The site on this PIN domain-containing protein from Bacteroidota posed a problem of mixed chemistry. Isoleucine, proline and aromatic side chains lay among acidic and basic ones, many of them on loops, so a binder had to cover nonpolar surface while accommodating charges of both signs.

Target sequence: MVLDTNLVIGYIRRGQSLPTRAIISVIVAAELEAFALKADWGYQKVYVMRTIFERFPPISISEELIPTYAFLDAYSQGKLKETPLLPGVSARNMGKNDLWLAATALYFDEELHTADNDFDHLHGAGVLVVKSV

Starting design, a minibinder of 84 residues: STEERRSRHLDHITIILRKFDFSDADLDYMLELIDRVREDGSDDVIDDSIDRIIAVAERRIEDPEDLEFVKRFLRVNARKMKAL

Here is the predicted structure of the unmutated complex.
């Protein structure tokens, strides 16, 4: 399962271990590092974050994901004639980090776990979006 | 290059395997199979090495959801490497 950044923050705040099948993208790792700095996290939370990266080494984004990223961006904007948005779904311009995270999940055939509504339309593109708290 | 792309998929596999509590002997065996694919990206070497890694996972991973996750991840990356 690919976790978004807000879910990982939640695990750290609750003092809970990540599921063993969790996958951490380098995008999530970068956002988490930035959040820790902006939130002025103390030693204990920073230590937990570092421990997470040791046990779940972040996977990098790479050129193999480029076609998947482009597909999801164009799909989200309703620009793909062969794969139109589902009825009642409005076109949207996804954030770049969100596109990379969704592309990672789709490329590796993994569930994308998020509490964010920004991924909901991607079910129509074959992304396995799982809404979590 | 194709070799660099294959190596990245093998690095992802290594990351996933290291999350589990394999013995040092099992991990060393699986890493040797990964290195074999890194040096020879033929479909037969990919399939043989990945099937042998799956066999280790089937013997050692007790949680059915964890086992399904590992097997699926290995098979997806095998397909991606063969498509290079």
């Amino acid at each position: 399962m690919v976790l978004d950044t807000n879910l990982v923050i939640g695990y750290i705040r609750r003092g809970q271990s990540l599921p063993t099948r969790a996958i951490i993208s380098v995008i999530v790792a970068a956002e988490l590092e930035a959040f820790a700095l902006k939130a002025d996290w103390g030693y204990q939370k920073v230590y937990v974050m570092r421990t997470i990266f040791e046990r779940f080494p972040p996977i990098s984004i790479s050129e193999e994901l480029i076609p998947t990223y482009a597909f999801l961006d164009a799909y989200s904007q309703g620009k793909l004639k062969e794969t139109p948005l589902l009825p009642g779904v409005s076109a949207r311009n996804m954030g770049k980090n969100d596109l990379w995270l969704a592309a990672t999940a789709l490329y590796f055939d993994e569930e994308l776990h998020t509490a964010d509504n920004d991924f909901d339309h991607l079910h129509g593109a074959g992304v396995l979006v799982v809404k979590s708290v | 290059s194709t070799e660099e792309r294959r190596s990245r998929h093998l690095d992802h596999i290594t990351i996933i395997l290291r999350k589990f509590d394999f013995s040092d002997a099992d991990l060393d065996y699986m890493l040797e199979l990964i290195d074999r694919v890194r040096e020879d990206g033929s479909d037969d070497v990919i399939d043989d090495s990945i099937d042998r890694i799956i066999a280790v996972a089937e013997r050692r991973i007790e949680d059915p959801e964890d086992l399904e996750f590992v097997k699926r991840f290995l098979r997806v990356n095998a397909r991606k490497m063969k498509a290079l």

All structures and effects on binding described here came from computation, and none was measured. The binder faced the target with its first and fourth helices. Each variant was made from the best design so far, the baseline, and compared with it. Substitutions always refer to the binder.

## Variant 1: Lys19 and Glu65

Combining p.Lys19Asp with p.Glu65Tyr sharply reduced predicted binding. Lys19 had hydrogen-bonded to the backbone of target Thr20 and Ala22 and rested on Phe56, while Glu65 had formed a salt bridge with target Arg21. A short acid and a neutral ring were unlikely to reproduce those contacts, but the variant could not be placed reliably, and the two effects could not be separated.

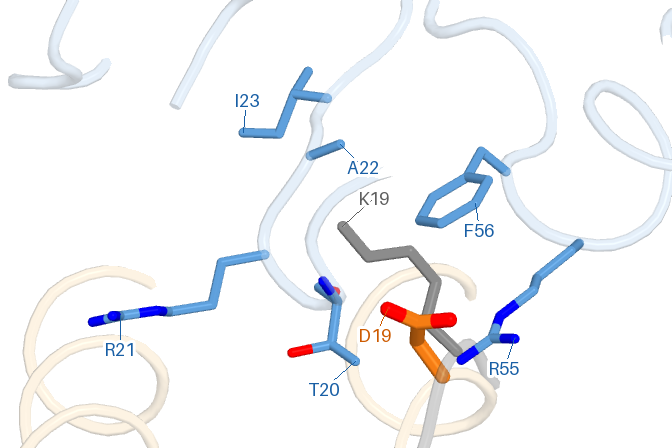
The p.Lys19Asp substitution near target Thr20, Ala22 and Phe56, with the old side chain gray, the new one orange and target residues blue. Dashes in these pictures mark polar contacts in a single prediction; the text goes by what most predictions agree on, which may be fewer bonds.

## Variant 2: Phe69 and Arg72

Predicted affinity fell steeply with p.Phe69Tyr and p.Arg72Val. Phe69 had lain against target Arg21, Ile23 and Glu110, and Arg72 had paired with that same glutamate. No dependable complex emerged. The added hydroxyl may have fitted poorly, or the loss of the positive charge may have mattered more.

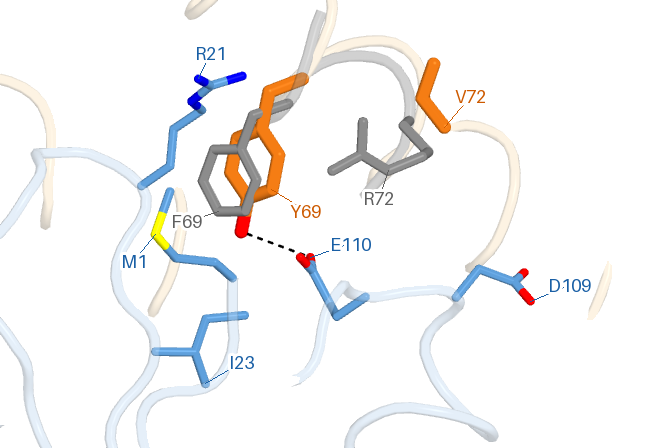
The p.Phe69Tyr and p.Arg72Val substitutions beside target Arg21, Ile23 and Glu110.

## Variant 3: Phe73

On its own, p.Phe73Ile was expected to reduce affinity greatly. The phenyl ring had touched both Ile23 and Phe108 of the target. Although the variant's binding mode was uncertain, the result suggested that hydrophobicity was not enough: a shorter, branched side chain probably could not span the two.

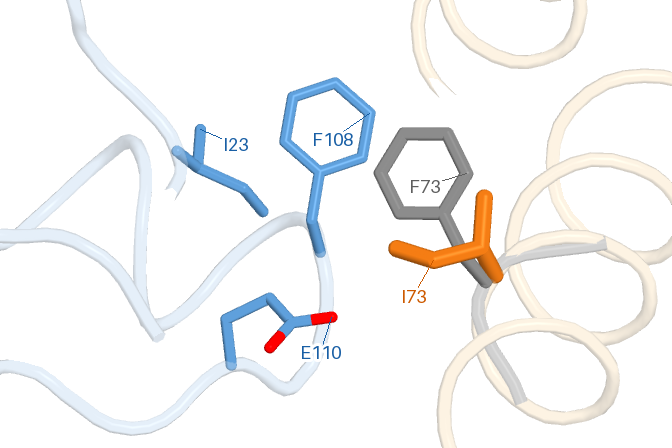
The p.Phe73Ile substitution with target Ile23 and Phe108.

## Variant 4: Glu65

Tested singly, p.Glu65Tyr left predicted binding much reduced, with no trustworthy model of the complex. A bulky ring had replaced the acid that paired with target Arg21, so either size or charge could have been responsible. This substitution sufficed for a loss like that of variant 1, leaving the effect of Asp19 unknown.

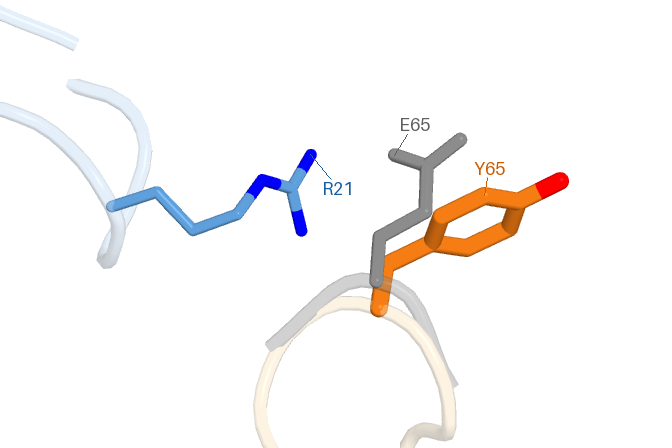
The p.Glu65Tyr substitution next to target Arg21.

## Variant 5: Phe69

With p.Phe69Leu, predicted affinity dropped far below the baseline, and the binder's position became uncertain. Leucine kept the nonpolar character but lacked the broad, flat face that had presumably let phenylalanine cover target Ile23 along with the side chains of Arg21 and Glu110.

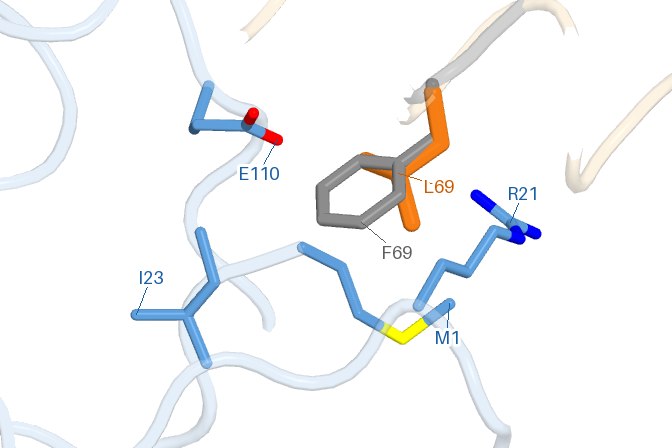
The p.Phe69Leu substitution overlaid on the baseline pose, near target Arg21, Ile23 and Glu110.

## Variant 6: His9

The substitution p.His9Ile caused a large fall in predicted affinity. His9 had leaned on target Glu64 and hydrogen-bonded to Tyr107. The new contacts could not be established, but isoleucine has no side-chain donor or acceptor, a plausible handicap between two polar groups.

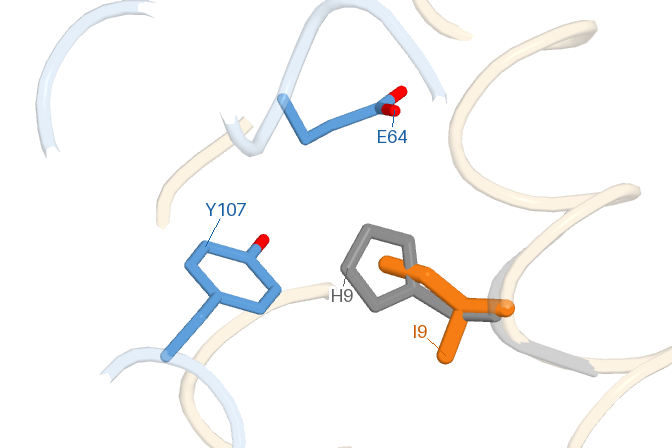
The p.His9Ile substitution superimposed on the baseline pose, with target Glu64 and Tyr107.

## Variant 7: Arg5

Predicted binding was essentially unchanged by p.Arg5Lys. Arginine had formed a salt bridge with target Glu63 and lain against Glu64; lysine kept the bridge and lay against both. The two long, basic side chains appeared interchangeable, and the starting design remained the baseline.

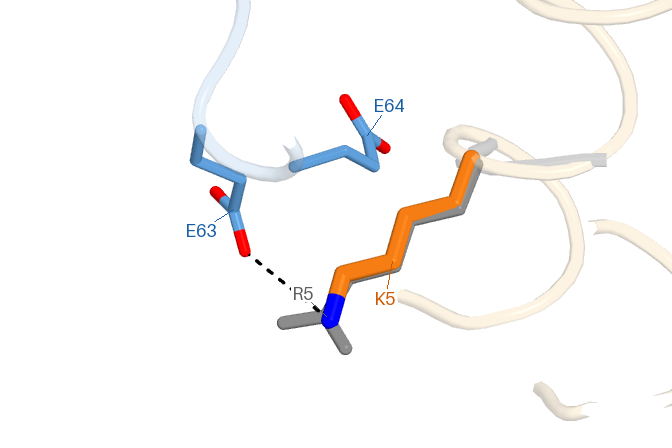
The p.Arg5Lys substitution beside target Glu63 and Glu64.

## Variant 8: His12 and Ile15

Together, p.His12Leu and p.Ile15Tyr were expected to reduce affinity severely. His12 had contacted target Ile59 and Phe108, and Ile15 had sat on Pro57. Losing one ring or introducing another might have spoiled the fit to this nonpolar surface, though without a credible complex neither explanation could be preferred.

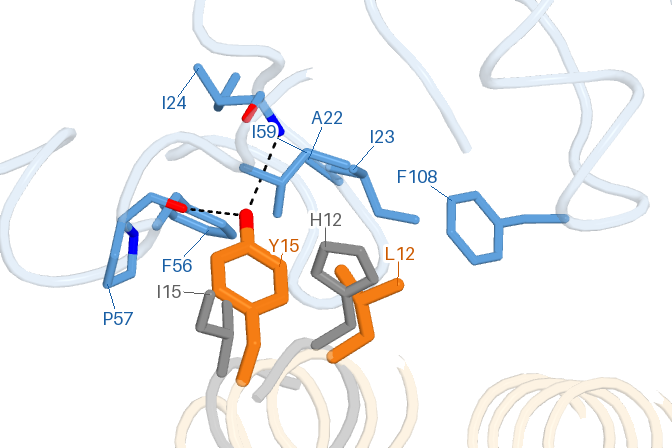
The p.His12Leu and p.Ile15Tyr substitutions near target Pro57, Ile59 and Phe108.

## Variant 9: Arg72 and Phe73

Predicted affinity fell when p.Arg72Lys accompanied p.Phe73Ile. Lysine retained the charge that had paired with target Glu110, but the ring spanning Ile23 and Phe108 was again missing. The decline was milder than with p.Phe73Ile alone; since neither variant had a reliable pose, structure could not explain the difference.

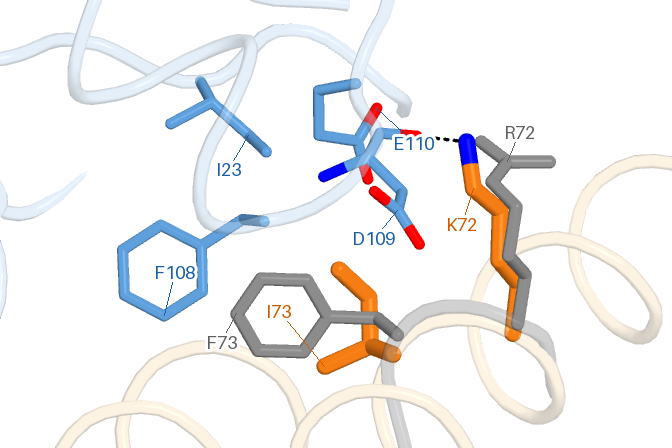
The p.Arg72Lys and p.Phe73Ile substitutions with target Ile23, Phe108 and Glu110.

## Variant 10: Phe20 and Lys80

The pair p.Phe20Lys and p.Lys80Ile greatly reduced predicted binding and left the docking ambiguous. Phe20 had touched target Thr20, and Lys80 had lain along Tyr107. The new charge at position 20 or the shorter, purely nonpolar side chain at 80 could each have contributed.

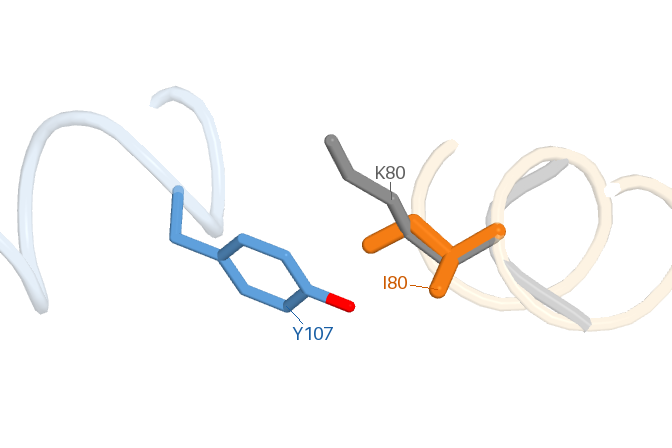
The p.Lys80Ile substitution laid onto the baseline pose beside target Tyr107.

## Variant 11: Arg8

Introducing p.Arg8Met lowered predicted affinity drastically. Arg8 had rested on target Ser62 and formed salt bridges with both Glu63 and Glu64. Methionine offered length without charge, and the failure to find a convincing complex suggested that this double pairing anchored the first helix.

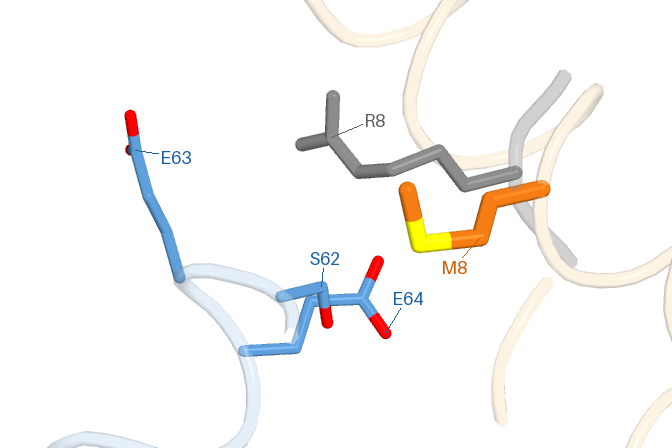
The p.Arg8Met substitution near target Ser62, Glu63 and Glu64.

## Variant 12: Glu65

After p.Glu65Gln, predicted binding stayed about level. Glutamine replaced the salt bridge to target Arg21 with a hydrogen bond and packing, while binder Asp66 gained a salt bridge to that arginine. Charge at position 65 thus seemed dispensable, perhaps because a neighbor could supply it, and tyrosine's earlier loss more likely reflected bulk or shape. The baseline kept Glu65.

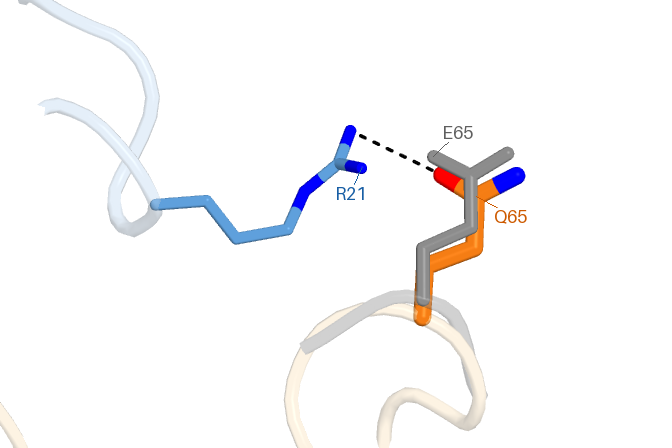
The p.Glu65Gln substitution facing target Arg21.

## Variant 13: His9 and Phe69

A steep fall in predicted affinity followed p.His9Gln and p.Phe69Met. Glutamine could in principle have hydrogen-bonded to target Tyr107, and methionine could have covered Ile23, yet no well-defined complex was obtained. Both substitutions removed a ring, so shape may have mattered at either position.

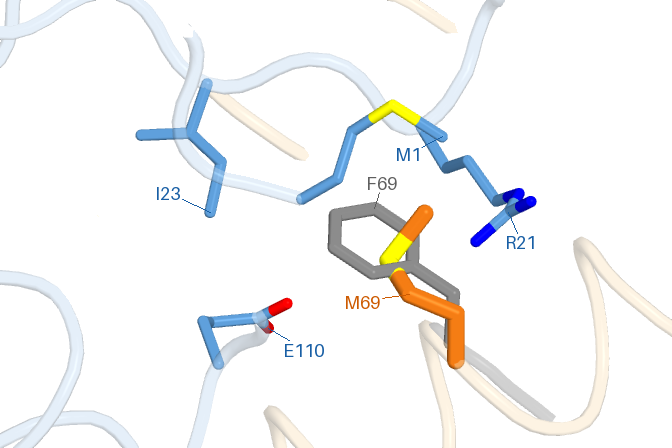
The p.Phe69Met substitution overlaid on the baseline pose, with target Arg21, Ile23 and Glu110.

## Variant 14: Arg5 and Phe20

With p.Arg5Ile and p.Phe20Val, predicted affinity rose sharply. Ile5 gave up the salt bridge to target Glu63 but packed against Glu63 and Glu64, and Val20 only grazed target Thr20. Binder Arg8 gained a hydrogen bond to Ser62, although binder Glu4 came near the like-charged Glu63. The helix may have seated better, but these contacts did not fully explain so large a gain, and neither substitution could be credited alone. Both entered the new baseline.

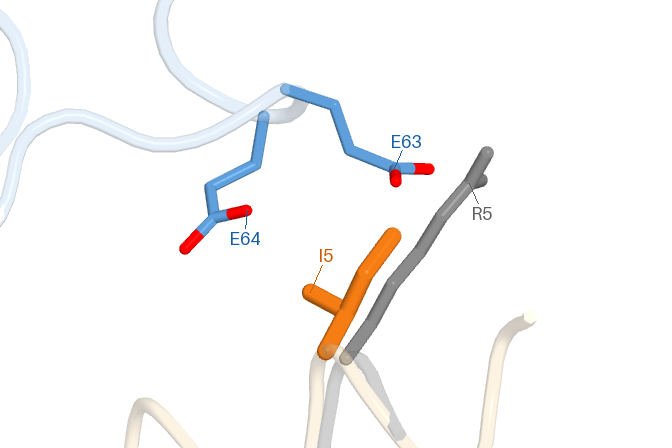
The p.Arg5Ile substitution beside target Glu63 and Glu64.

## Variant 15: Glu65 and Phe69

Adding p.Glu65Gln and p.Phe69Lys strongly reduced predicted binding, leaving the binder without a clear placement. Glutamine had been tolerated opposite target Arg21 in the earlier baseline, which cast suspicion on Lys69. It removed the ring from Ile23 and would have brought a positive charge close to Arg21.

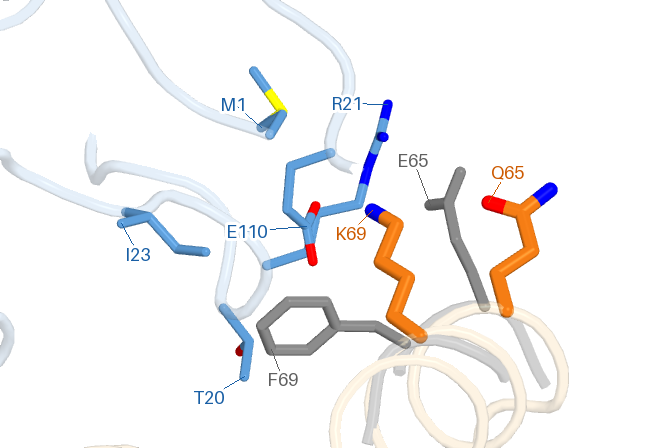
The p.Glu65Gln and p.Phe69Lys substitutions superimposed on the baseline pose, near target Arg21, Ile23 and Glu110.

## Variant 16: Lys80

The single substitution p.Lys80His was expected to enhance affinity. In the baseline, Lys80 had packed against target Tyr107 and hydrogen-bonded to its backbone, and histidine did both as well. The contacts therefore offered no clear reason, though a less flexible ring may have suited the tyrosine better. His80 was carried forward.

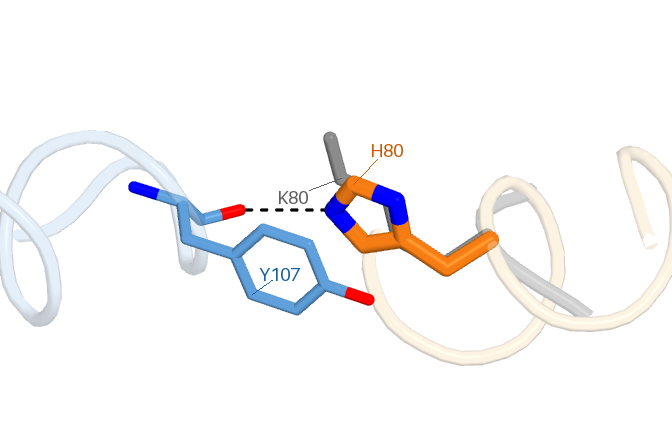
The p.Lys80His substitution next to target Tyr107.

## Variant 17: Val20

Predicted affinity hardly moved with p.Val20Met. Valine had made no persistent contact with the target, whereas the longer methionine reached Thr20. That extra contact apparently contributed little, and the baseline retained valine.

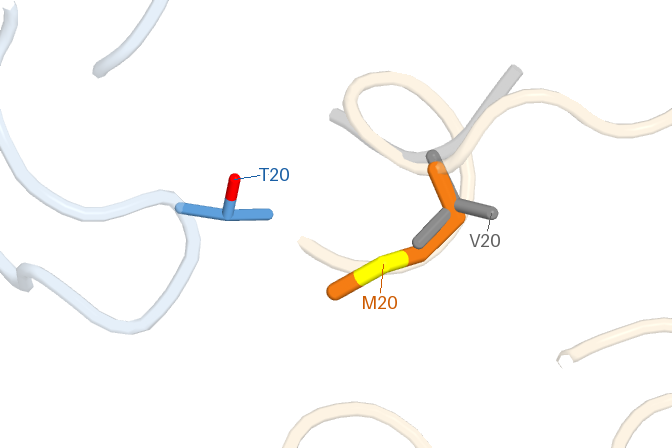
The p.Val20Met substitution near target Thr20.

## Variant 18: His9 and His80

Predicted binding was heavily reduced by p.His9Asp with p.His80Met. Both histidines had packed against target Tyr107 and hydrogen-bonded to it, His80 through the tyrosine's backbone. The resulting model was too uncertain to interpret, but Asp9 might have repelled target Glu64, and methionine lacked a comparable hydrogen-bond donor.

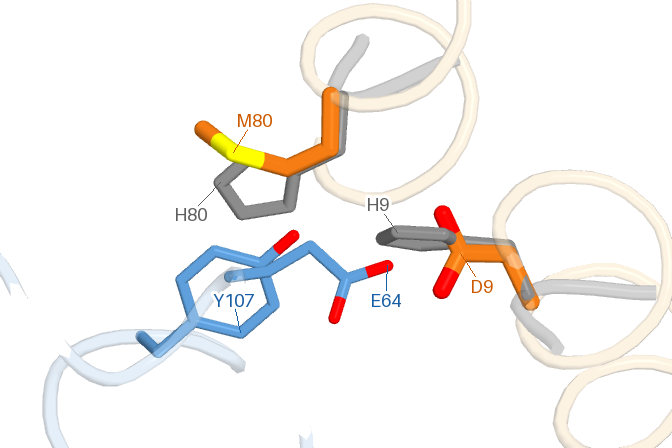
The p.His9Asp and p.His80Met substitutions with target Glu64 and Tyr107.

## Variant 19: Lys19 and Leu27

The combination of p.Lys19Pro and p.Leu27Met improved predicted binding. Pro19 lost lysine's hydrogen bonds to the backbone of target Thr20 and Ala22, but packed against Thr20, Arg55 and Phe56 and made a backbone hydrogen bond to Arg55. Binder Ile15 also reached target Ile59, Arg18 met Pro57, and Asp21 formed a salt bridge with Arg55. Proline may have reshaped the end of the first helix. Position 27, in the second helix, had no lasting target contact before or after, although an indirect effect remained possible. Both substitutions were kept.

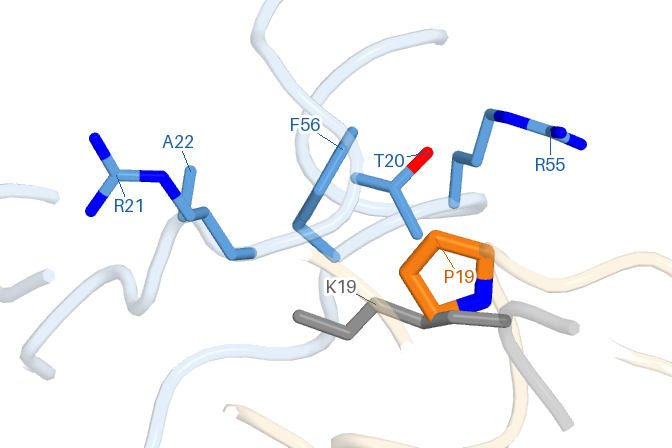
The p.Lys19Pro substitution among target Thr20, Arg55 and Phe56.

## What the predictions favored

Variant 19 was the best design overall, carrying p.Arg5Ile, p.Lys19Pro, p.Phe20Val, p.Leu27Met and p.Lys80His. Its predicted affinity was far above that of the starting design, and its interface was modelled with confidence.

Final sequence: STEEIRSRHLDHITIILRPVDFSDADMDYMLELIDRVREDGSDDVIDDSIDRIIAVAERRIEDPEDLEFVKRFLRVNARHMKAL

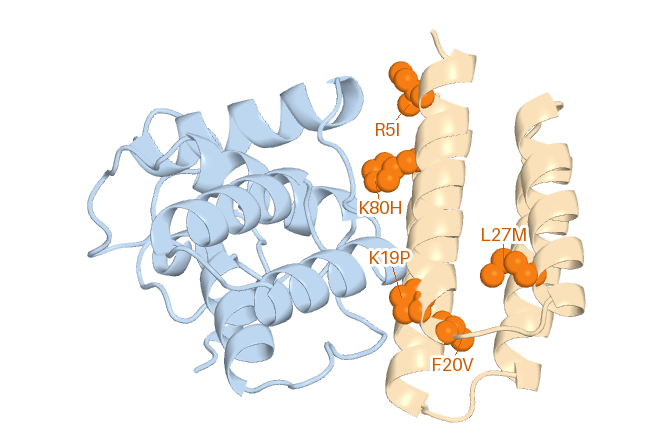
The final complex, with the target pale blue, the binder pale orange and side chains that differed from the start as orange spheres.

At the center of the site, the predictions favored phenylalanine at binder positions 69 and 73, both against target Ile23 and the latter also against Phe108. His12, Ile15, Ile16 and Val76 extended the binder's cover of the nonpolar surface, though none was varied singly. Histidines at 9 and 80 suited target Tyr107, each supplying a ring and a hydrogen bond.

Charges mattered unequally. The models favored Arg8 opposite target Glu63 and Glu64, and retained binder Arg72, Arg79 and Asp21 opposite Glu110, Asp109 and Arg55, respectively, without isolating their contributions. Position 65 accepted glutamate or glutamine. There was more freedom at the margins, where the best design had compact nonpolar residues at 5 and 20 and proline at 19, all introduced in pairs of substitutions.

The changes to avoid, according to the predictions, were replacing either central phenylalanine with an aliphatic residue, removing the charge at 8, putting a nonpolar side chain such as isoleucine at 9, and placing a bulky aromatic at 65.